Biochemist: The target is a plasmid stabilization system protein: MIKYQIVADPRVANDLKEARDFLTSRRKGYGSKFLKEYKALLKTLQSNPEFQLRYKNIHCLPLKTFRYMVHFTVDIPNKTVHIYAVLSTHQNPNKHWL

The starting design is an 83-residue minibinder: MMTKEEVVELFRRKFEAGVREIKESGKYSAENLYHVRGNAALATFFELFDAGLFEFSKEADREINRAAKRIYEKALRRFEASQ

Backbone model:
């Protein structure tokens, strides 16, 4: 089994905080469930991210329950997945970050 | 339970550990410093989440983010000076 390293853009922690806060405001426990789903998706990306590359330029995967996408790139030679944003399916990925 | 200052110190420890790792593995670069920043921020966030200690005001989060950014910028300047 090939395991990829995960690296994340600094904005991702803020993306997760915003999603957690929004989902928690909708229903108690939703923020926590969202964060658990994110962690599970990362384990999937570490195992075999190359499935997404067979369609060329497929660089996002949805969460299971919530309408959020994890945006990423894959550096095959270095066995690294770079996560650069976590956004709702209606958000603009060009959102500025600090 | 945790103060803003304690969260910043948690980030600093994780960030400095990541910087040591890229230096020791021969991967010391501006790009990898940026990735270490991102990874340290997430590791800090999930440590707080796993401990149930992750509720801060938006103002406190901004202050923590600014302090973490300054820690990163200092490290980037040291890297640039070493080139």
């Amino acid at each position: 089994m090939i395991k990829y390293q995960i690296v994340a853009d600094p904005r991702v922690a803020n993306d997760l905080k915003e999603a957690r806060d929004f989902l928690t405001s909708r229903r108690k426990g939703y923020g926590s469930k969202f964060l658990k789903e994110y962690k599970a998706l990362l384990k999937t990306l570490q195992s075999n991210p190359e499935f997404q590359l067979r369609y060329k330029n497929i660089h996002c995967l949805p969460l299971k329950t919530f309408r959020y996408m994890v945006h990423f790139t894959v550096d095959i030679p270095n066995k690294t997945v770079h996560i650069y944003a976590v956004l709702s399916t209606h958000q603009n990925p060009n959102k500025h970050w600090l | 339970m945790m103060t803003k200052e304690e969260v910043v110190e948690l980030f600093r420890r994780k960030f400095e550990a990541g910087v040591r790792e890229i230096k020791e593995s021969g991967k010391y670069s501006a790009e990898n410093l940026y990735h270490v920043r991102g990874n340290a921020a997430l590791a800090t966030f999930f440590e707080l989440f796993d401990a149930g200690l992750f509720e801060f005001s938006k103002e406190a989060d901004r202050e923590i983010n600014r302090a973490a950014k300054r820690i990163y910028e200092k490290a980037l300047r040291r890297f640039e000076a070493s080139q």

Where do they meet?

Structural biologist: Mainly along the binder's second helix, which faces the target's strand residues I6 to A8, hydrophobic helical residues including L16 and L35, and the basic K17, R20 and K39. All structures and binding changes here are predictions, not measurements.

Biochemist: The first step is F to L at positions 46 and 49. What happens?

Structural biologist: F46 contacts target L16, L35, Y38 and K39, and F49 meets S32 and L35. The variant is expected to be a weaker binder. Both leucines only graze the target, and binder L42 loses its packing, suggesting a loosened hydrophobic patch.

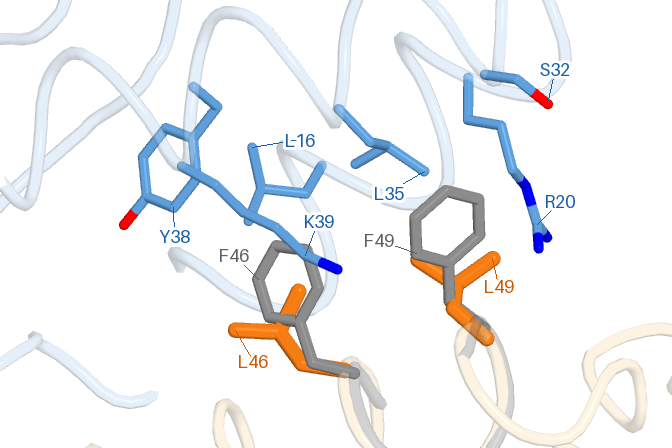
F to L at positions 46 and 49, old side chains gray and new orange, with target residues including L35 and K39 in blue. Throughout, dashed lines are the polar contacts of just the one model drawn; the text counts only contacts that most of the models share.

Biochemist: And F to H at position 46 with D to R at 61?

Structural biologist: F46 sits on that patch, while D61, in the third helix, pairs with target K17. A far weaker binder is expected, with no reliable placement. Lost packing or repulsion from K17 could contribute.

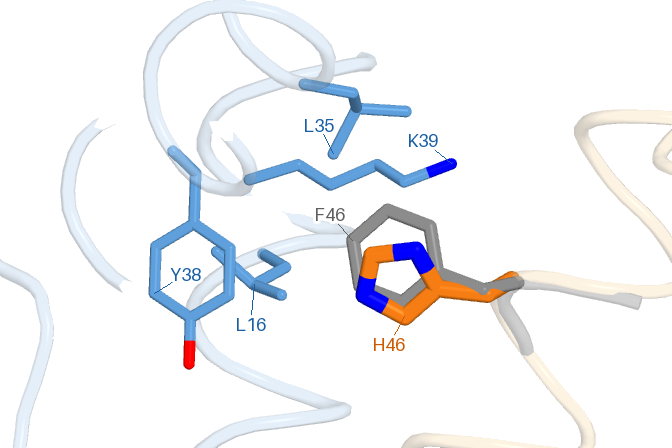
F to H at position 46, overlaid on the earlier pose, with target L16, L35, Y38 and K39.

Biochemist: G to V at position 38?

Structural biologist: G38 skims target A8, D9 and P10. Valine is expected to make a much weaker binder. Its docking is uncertain; probably the helix passes too close to admit a side chain.

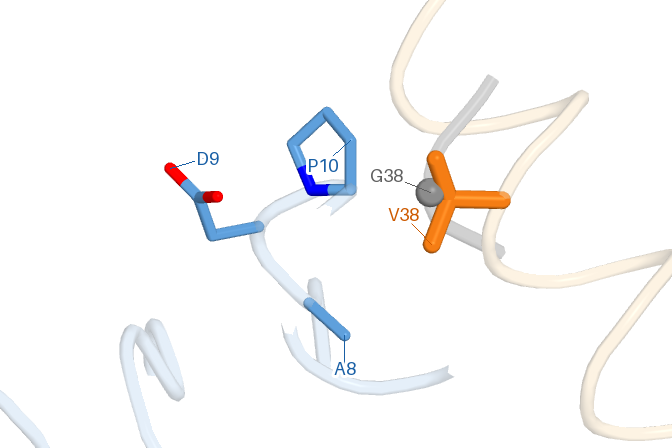
G to V at position 38, with target A8, D9 and P10.

Biochemist: What about F to L at position 45?

Structural biologist: F45 rests against target L16, K17 and L35. Predicted binding is essentially unchanged, so the mutation isn't kept. Leucine retains L16 and K17, and binder E55 gains a salt bridge to R20, perhaps offsetting the loss of L35.

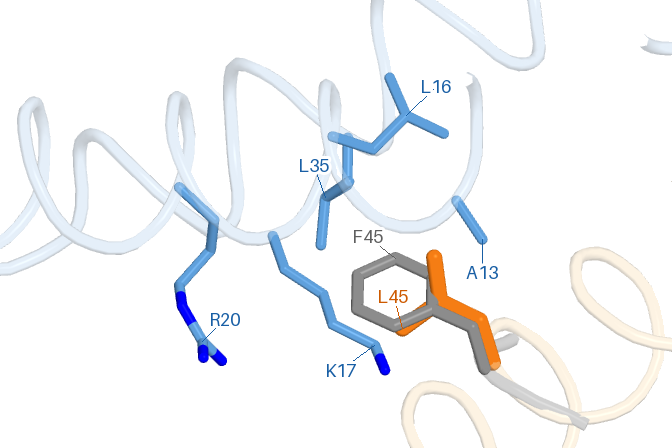
F to L at position 45, with target L16, K17, R20 and L35.

Biochemist: F to K at position 45, F to G at 46 and D to E at 61?

Structural biologist: Both rings cover target L16 and L35, and D61 pairs with K17. This is expected to be a far weaker binder. No dependable arrangement emerges, plausibly because that hydrophobic cover is gone.

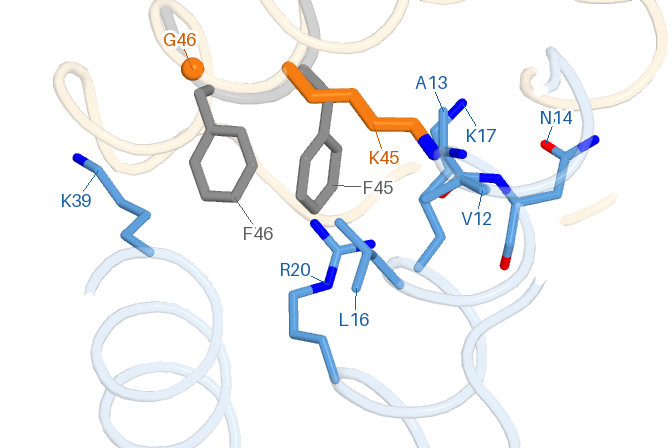
F to K at position 45 and F to G at 46, overlaid on the earlier pose, with target L16, K17 and K39.

Biochemist: F to V at position 49?

Structural biologist: F49 touches target S32 and L35. The variant is expected to be a stronger binder and becomes the working design. Valine keeps L35, and binder D61 adds packing against K17, so a smaller residue may let the binder settle better.

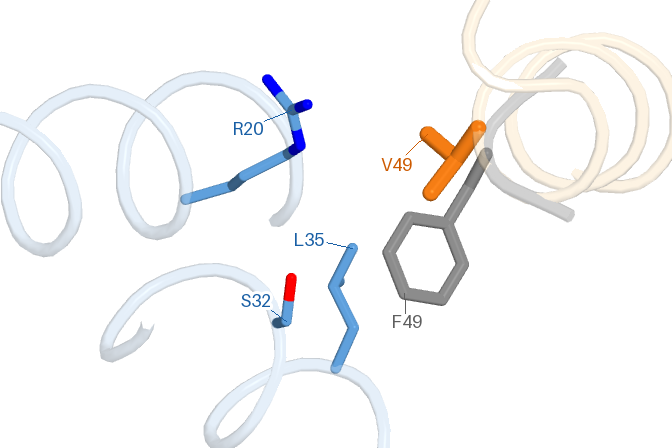
F to V at position 49, with target R20, S32 and L35.

Biochemist: H to F at position 35 with V to E at 49?

Structural biologist: H35 contacts target V7, and V49 contacts L35. A stronger binder is expected, and both mutations carry forward. F35 spreads across target V7, A8, D9 and H82, while E49 keeps L35 and forms a salt bridge with R20. Broader packing, charge pairing or both may be responsible.

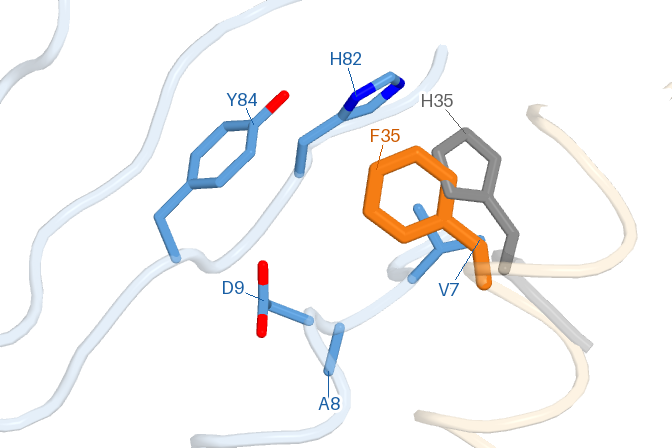
H to F at position 35, with target V7, A8, D9 and H82.

Biochemist: E to Y at position 31 with L to F at 42?

Structural biologist: E31 grazes target H82, and binder L42 nestles against A8, V12 and A13. The result is expected to be a much weaker binder. Y31 meets H82 as F35 loses it, and F42 shifts to target L16, Y38 and L42. Either ring might disturb the fit.

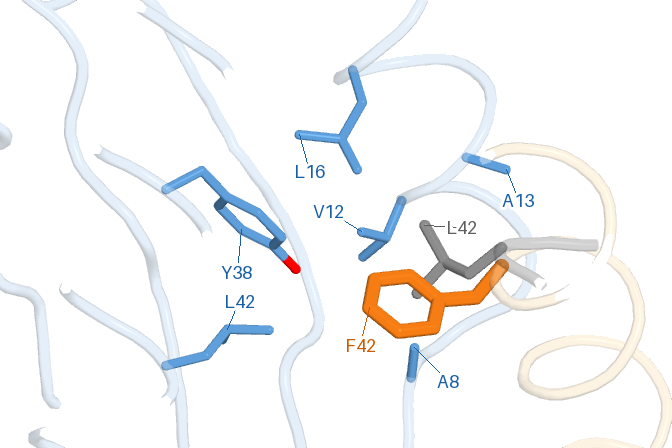
L to F at binder position 42, with target A8, V12, A13, L16, Y38 and L42.

Biochemist: How about F to Y at position 45?

Structural biologist: F45 now touches target L16, K17, R20 and L35. Tyrosine is expected to give a weaker binder. It loses R20, which pairs with binder E55 instead. Since leucine was tolerated earlier, the hydroxyl's polarity or added length may be the problem.

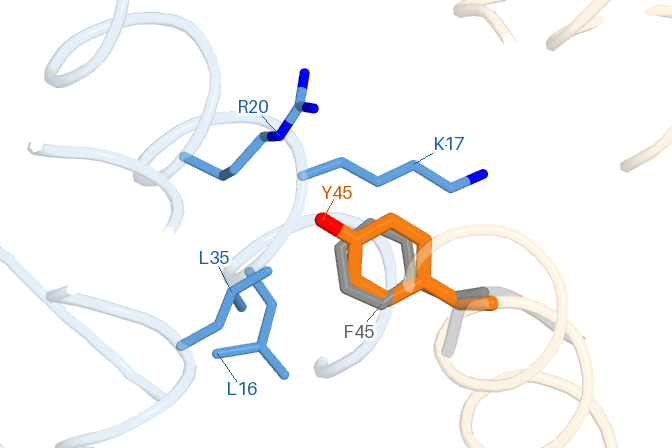
F to Y at position 45, with target L16, K17, R20 and L35.

Biochemist: Y to R at position 34?

Structural biologist: Y34 hydrogen-bonds to target D9 and lies against D9 and P10. An equally strong binder is expected, roughly speaking, so tyrosine stays. Arginine forms a salt bridge with D9 and keeps P10, apparently an even trade.

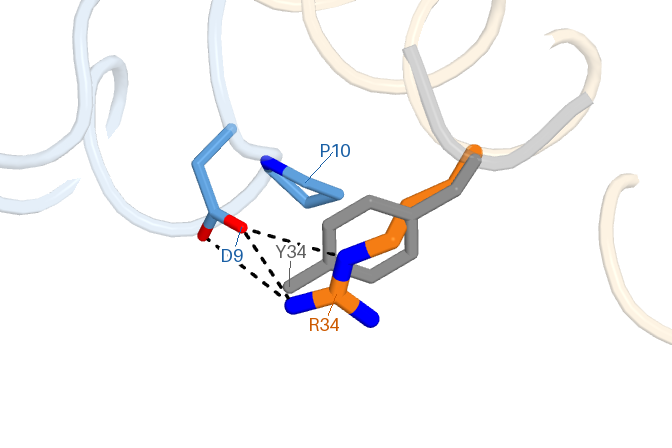
Y to R at position 34, with target D9 and P10.

Biochemist: The next step combines G to L at position 38 and F to R at 45. How does it fare?

Structural biologist: G38 lies beside target A8 to P10, and F45 over L16, K17, R20 and L35. This is expected to be a far weaker binder, without a convincing placement. Leucine probably crowds the gap, and arginine may be repelled by the basic residues.

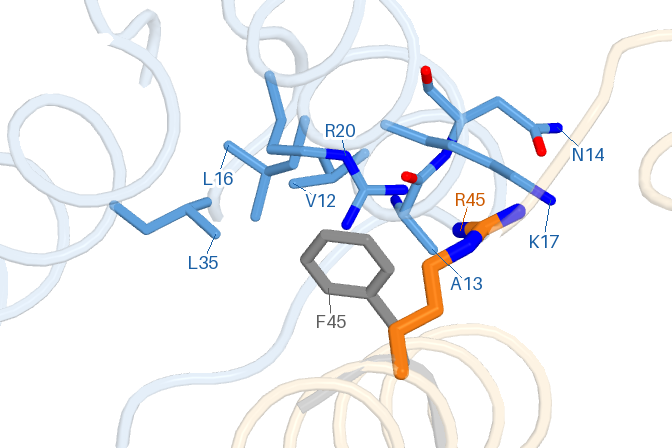
F to R at position 45, overlaid on the earlier pose, with target L16, K17, R20 and L35.

Biochemist: N to Q at position 39 with F to L at 45?

Structural biologist: N39 touches target V7 and hydrogen-bonds to A8's backbone; F45 covers the L16 patch. A much weaker binder is expected, and its position is unresolved. Leucine alone was neutral in the starting design, so glutamine's extra length may spoil the backbone bond.

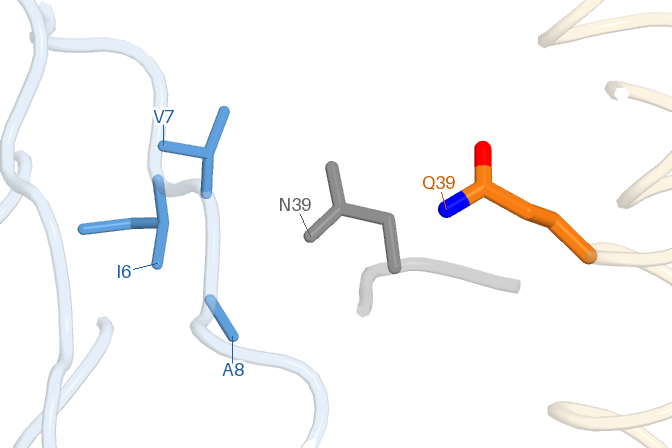
N to Q at position 39, overlaid on the earlier pose, with target I6, V7 and A8.

Biochemist: F to L at position 35, F to V at 46 and E to Q at 49?

Structural biologist: F35 covers the target's V7 region, F46 its hydrophobic patch, and E49 pairs with its R20. The combination is expected to be a far weaker binder. New contacts are uncertain, but smaller side chains and the lost charge could all matter.

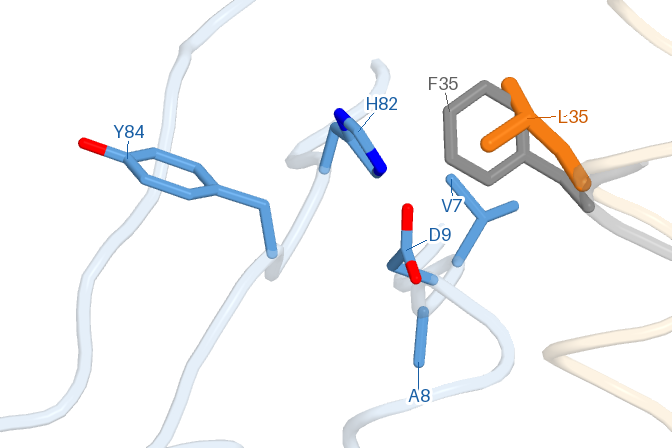
F to L at position 35, with target V7, A8, D9 and H82.

Biochemist: F to T at position 35, F to D at 45 and D to E at 61?

Structural biologist: F35 lies over target V7, while F45 and D61 both contact K17. Again a far weaker binder is expected, with no trustworthy docking. Putting polar groups on hydrophobic surfaces is a likely cost, though no mutation is isolated.

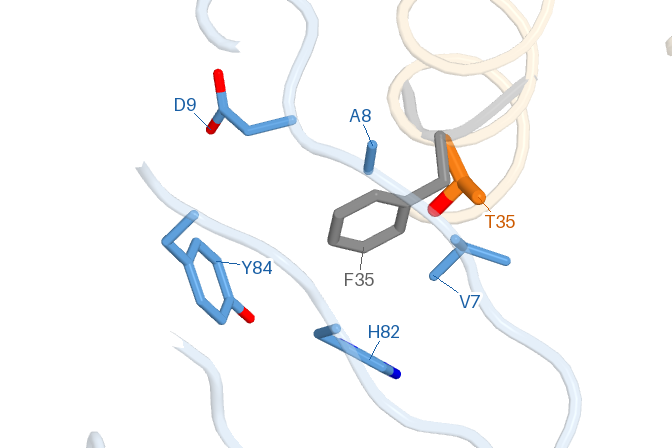
F to T at position 35, overlaid on the earlier pose, with target V7, A8, D9 and H82.

Biochemist: E to P at position 49?

Structural biologist: E49 engages target R20 and L35. Proline is expected to make a much weaker binder. It holds no consistent contact, and binder D50 loses its salt bridge to target K39, probably because proline distorts the helix.

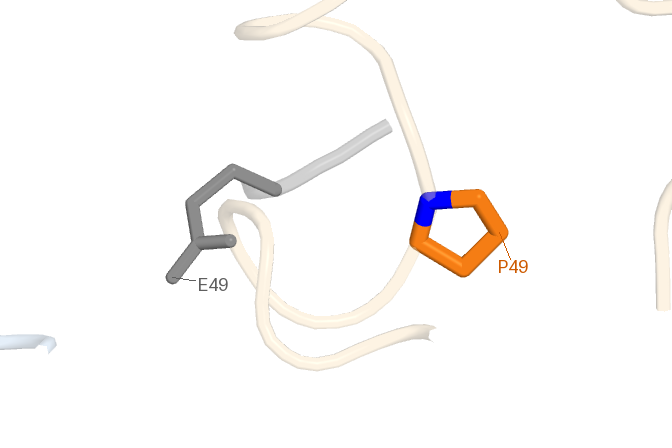
E to P at position 49, with the old binder overlaid on the new pose and no target residue near enough to draw.

Biochemist: And A to F at position 41?

Structural biologist: A41 just brushes target A13. The variant is expected to be a far weaker binder. The ring only skims P10 and A13, so the contacts don't explain the drop.

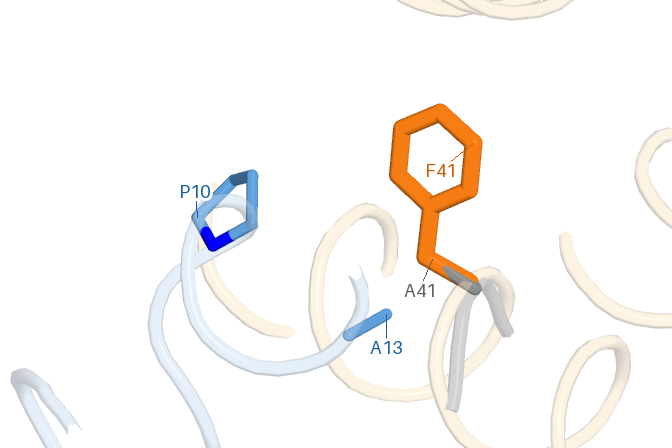
A to F at position 41, with target P10 and A13.

Biochemist: R to W at position 37, L to I at 42 and F to W at 54?

Structural biologist: R37 touches target P10, binder L42 meets A8, V12 and A13, and the loop residue F54 now grazes R20. This is expected to be a stronger binder and becomes the working design. W37 keeps P10, I42 trades A8 for L16, and W54 leans on K17 while its backbone hydrogen-bonds to R20. Binder N65 also gains a hydrogen bond to K17. Fuller packing probably helps, but the credit can't be divided.

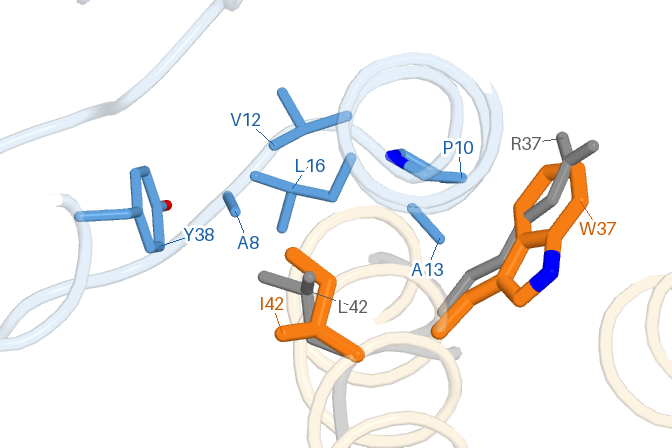
L to I at position 42 and R to W at 37, with target P10, V12, A13 and L16.

Biochemist: W to Y at position 37 with W to F at 54?

Structural biologist: W37 covers target P10, and W54 engages K17 and R20. A weaker binder is expected. Y37 retains P10, but F54 merely brushes R20, and binder F35 loses D9. That suggests position 54 matters, without isolating it.

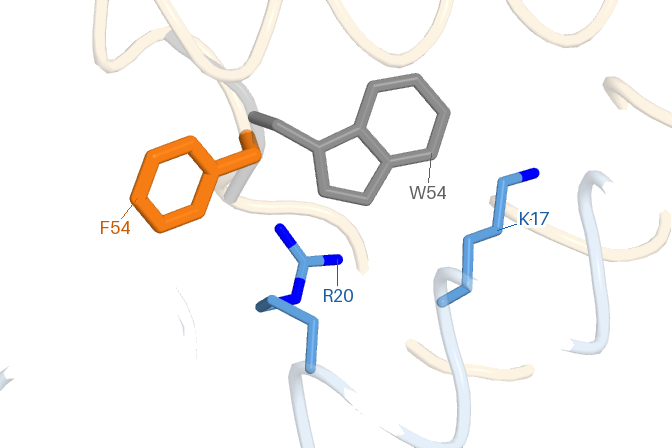
W to F at position 54, with target K17 and R20.

Biochemist: Which design is best overall?

Structural biologist: The working design with F35, W37, I42, E49 and W54, expected to be a far stronger binder than the start: MMTKEEVVELFRRKFEAGVREIKESGKYSAENLYFVWGNAAIATFFELEDAGLWEFSKEADREINRAAKRIYEKALRRFEASQ

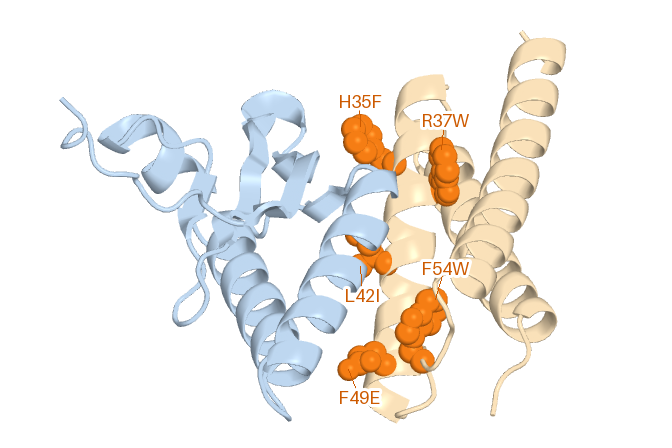
The final complex, target pale blue and binder pale orange, with side chains that differ from the start as orange spheres.

Biochemist: So what does this target want?

Structural biologist: The predictions favor a largely hydrophobic face on the binder's second helix: F35 over target V7 and H82, W37 on P10, and I42, F45 and F46 around L16, with leucine tolerated at 45 in the starting design. They favor glycine at 38, alanine at 41 and a short amide at 39 to reach the target's backbone. Either tyrosine or arginine at 34 suits target D9.

Around that face, they favor acidic E49, D50 and D61 opposite target R20, K39 and K17, with binder W54 and N65 also engaging K17. They argue against bulk at 38 or 41, polar or charged residues at 45, and proline at 49. Shrinking F46, lengthening N39 and placing a ring at 42 also look unfavorable, though each appears only alongside other mutations.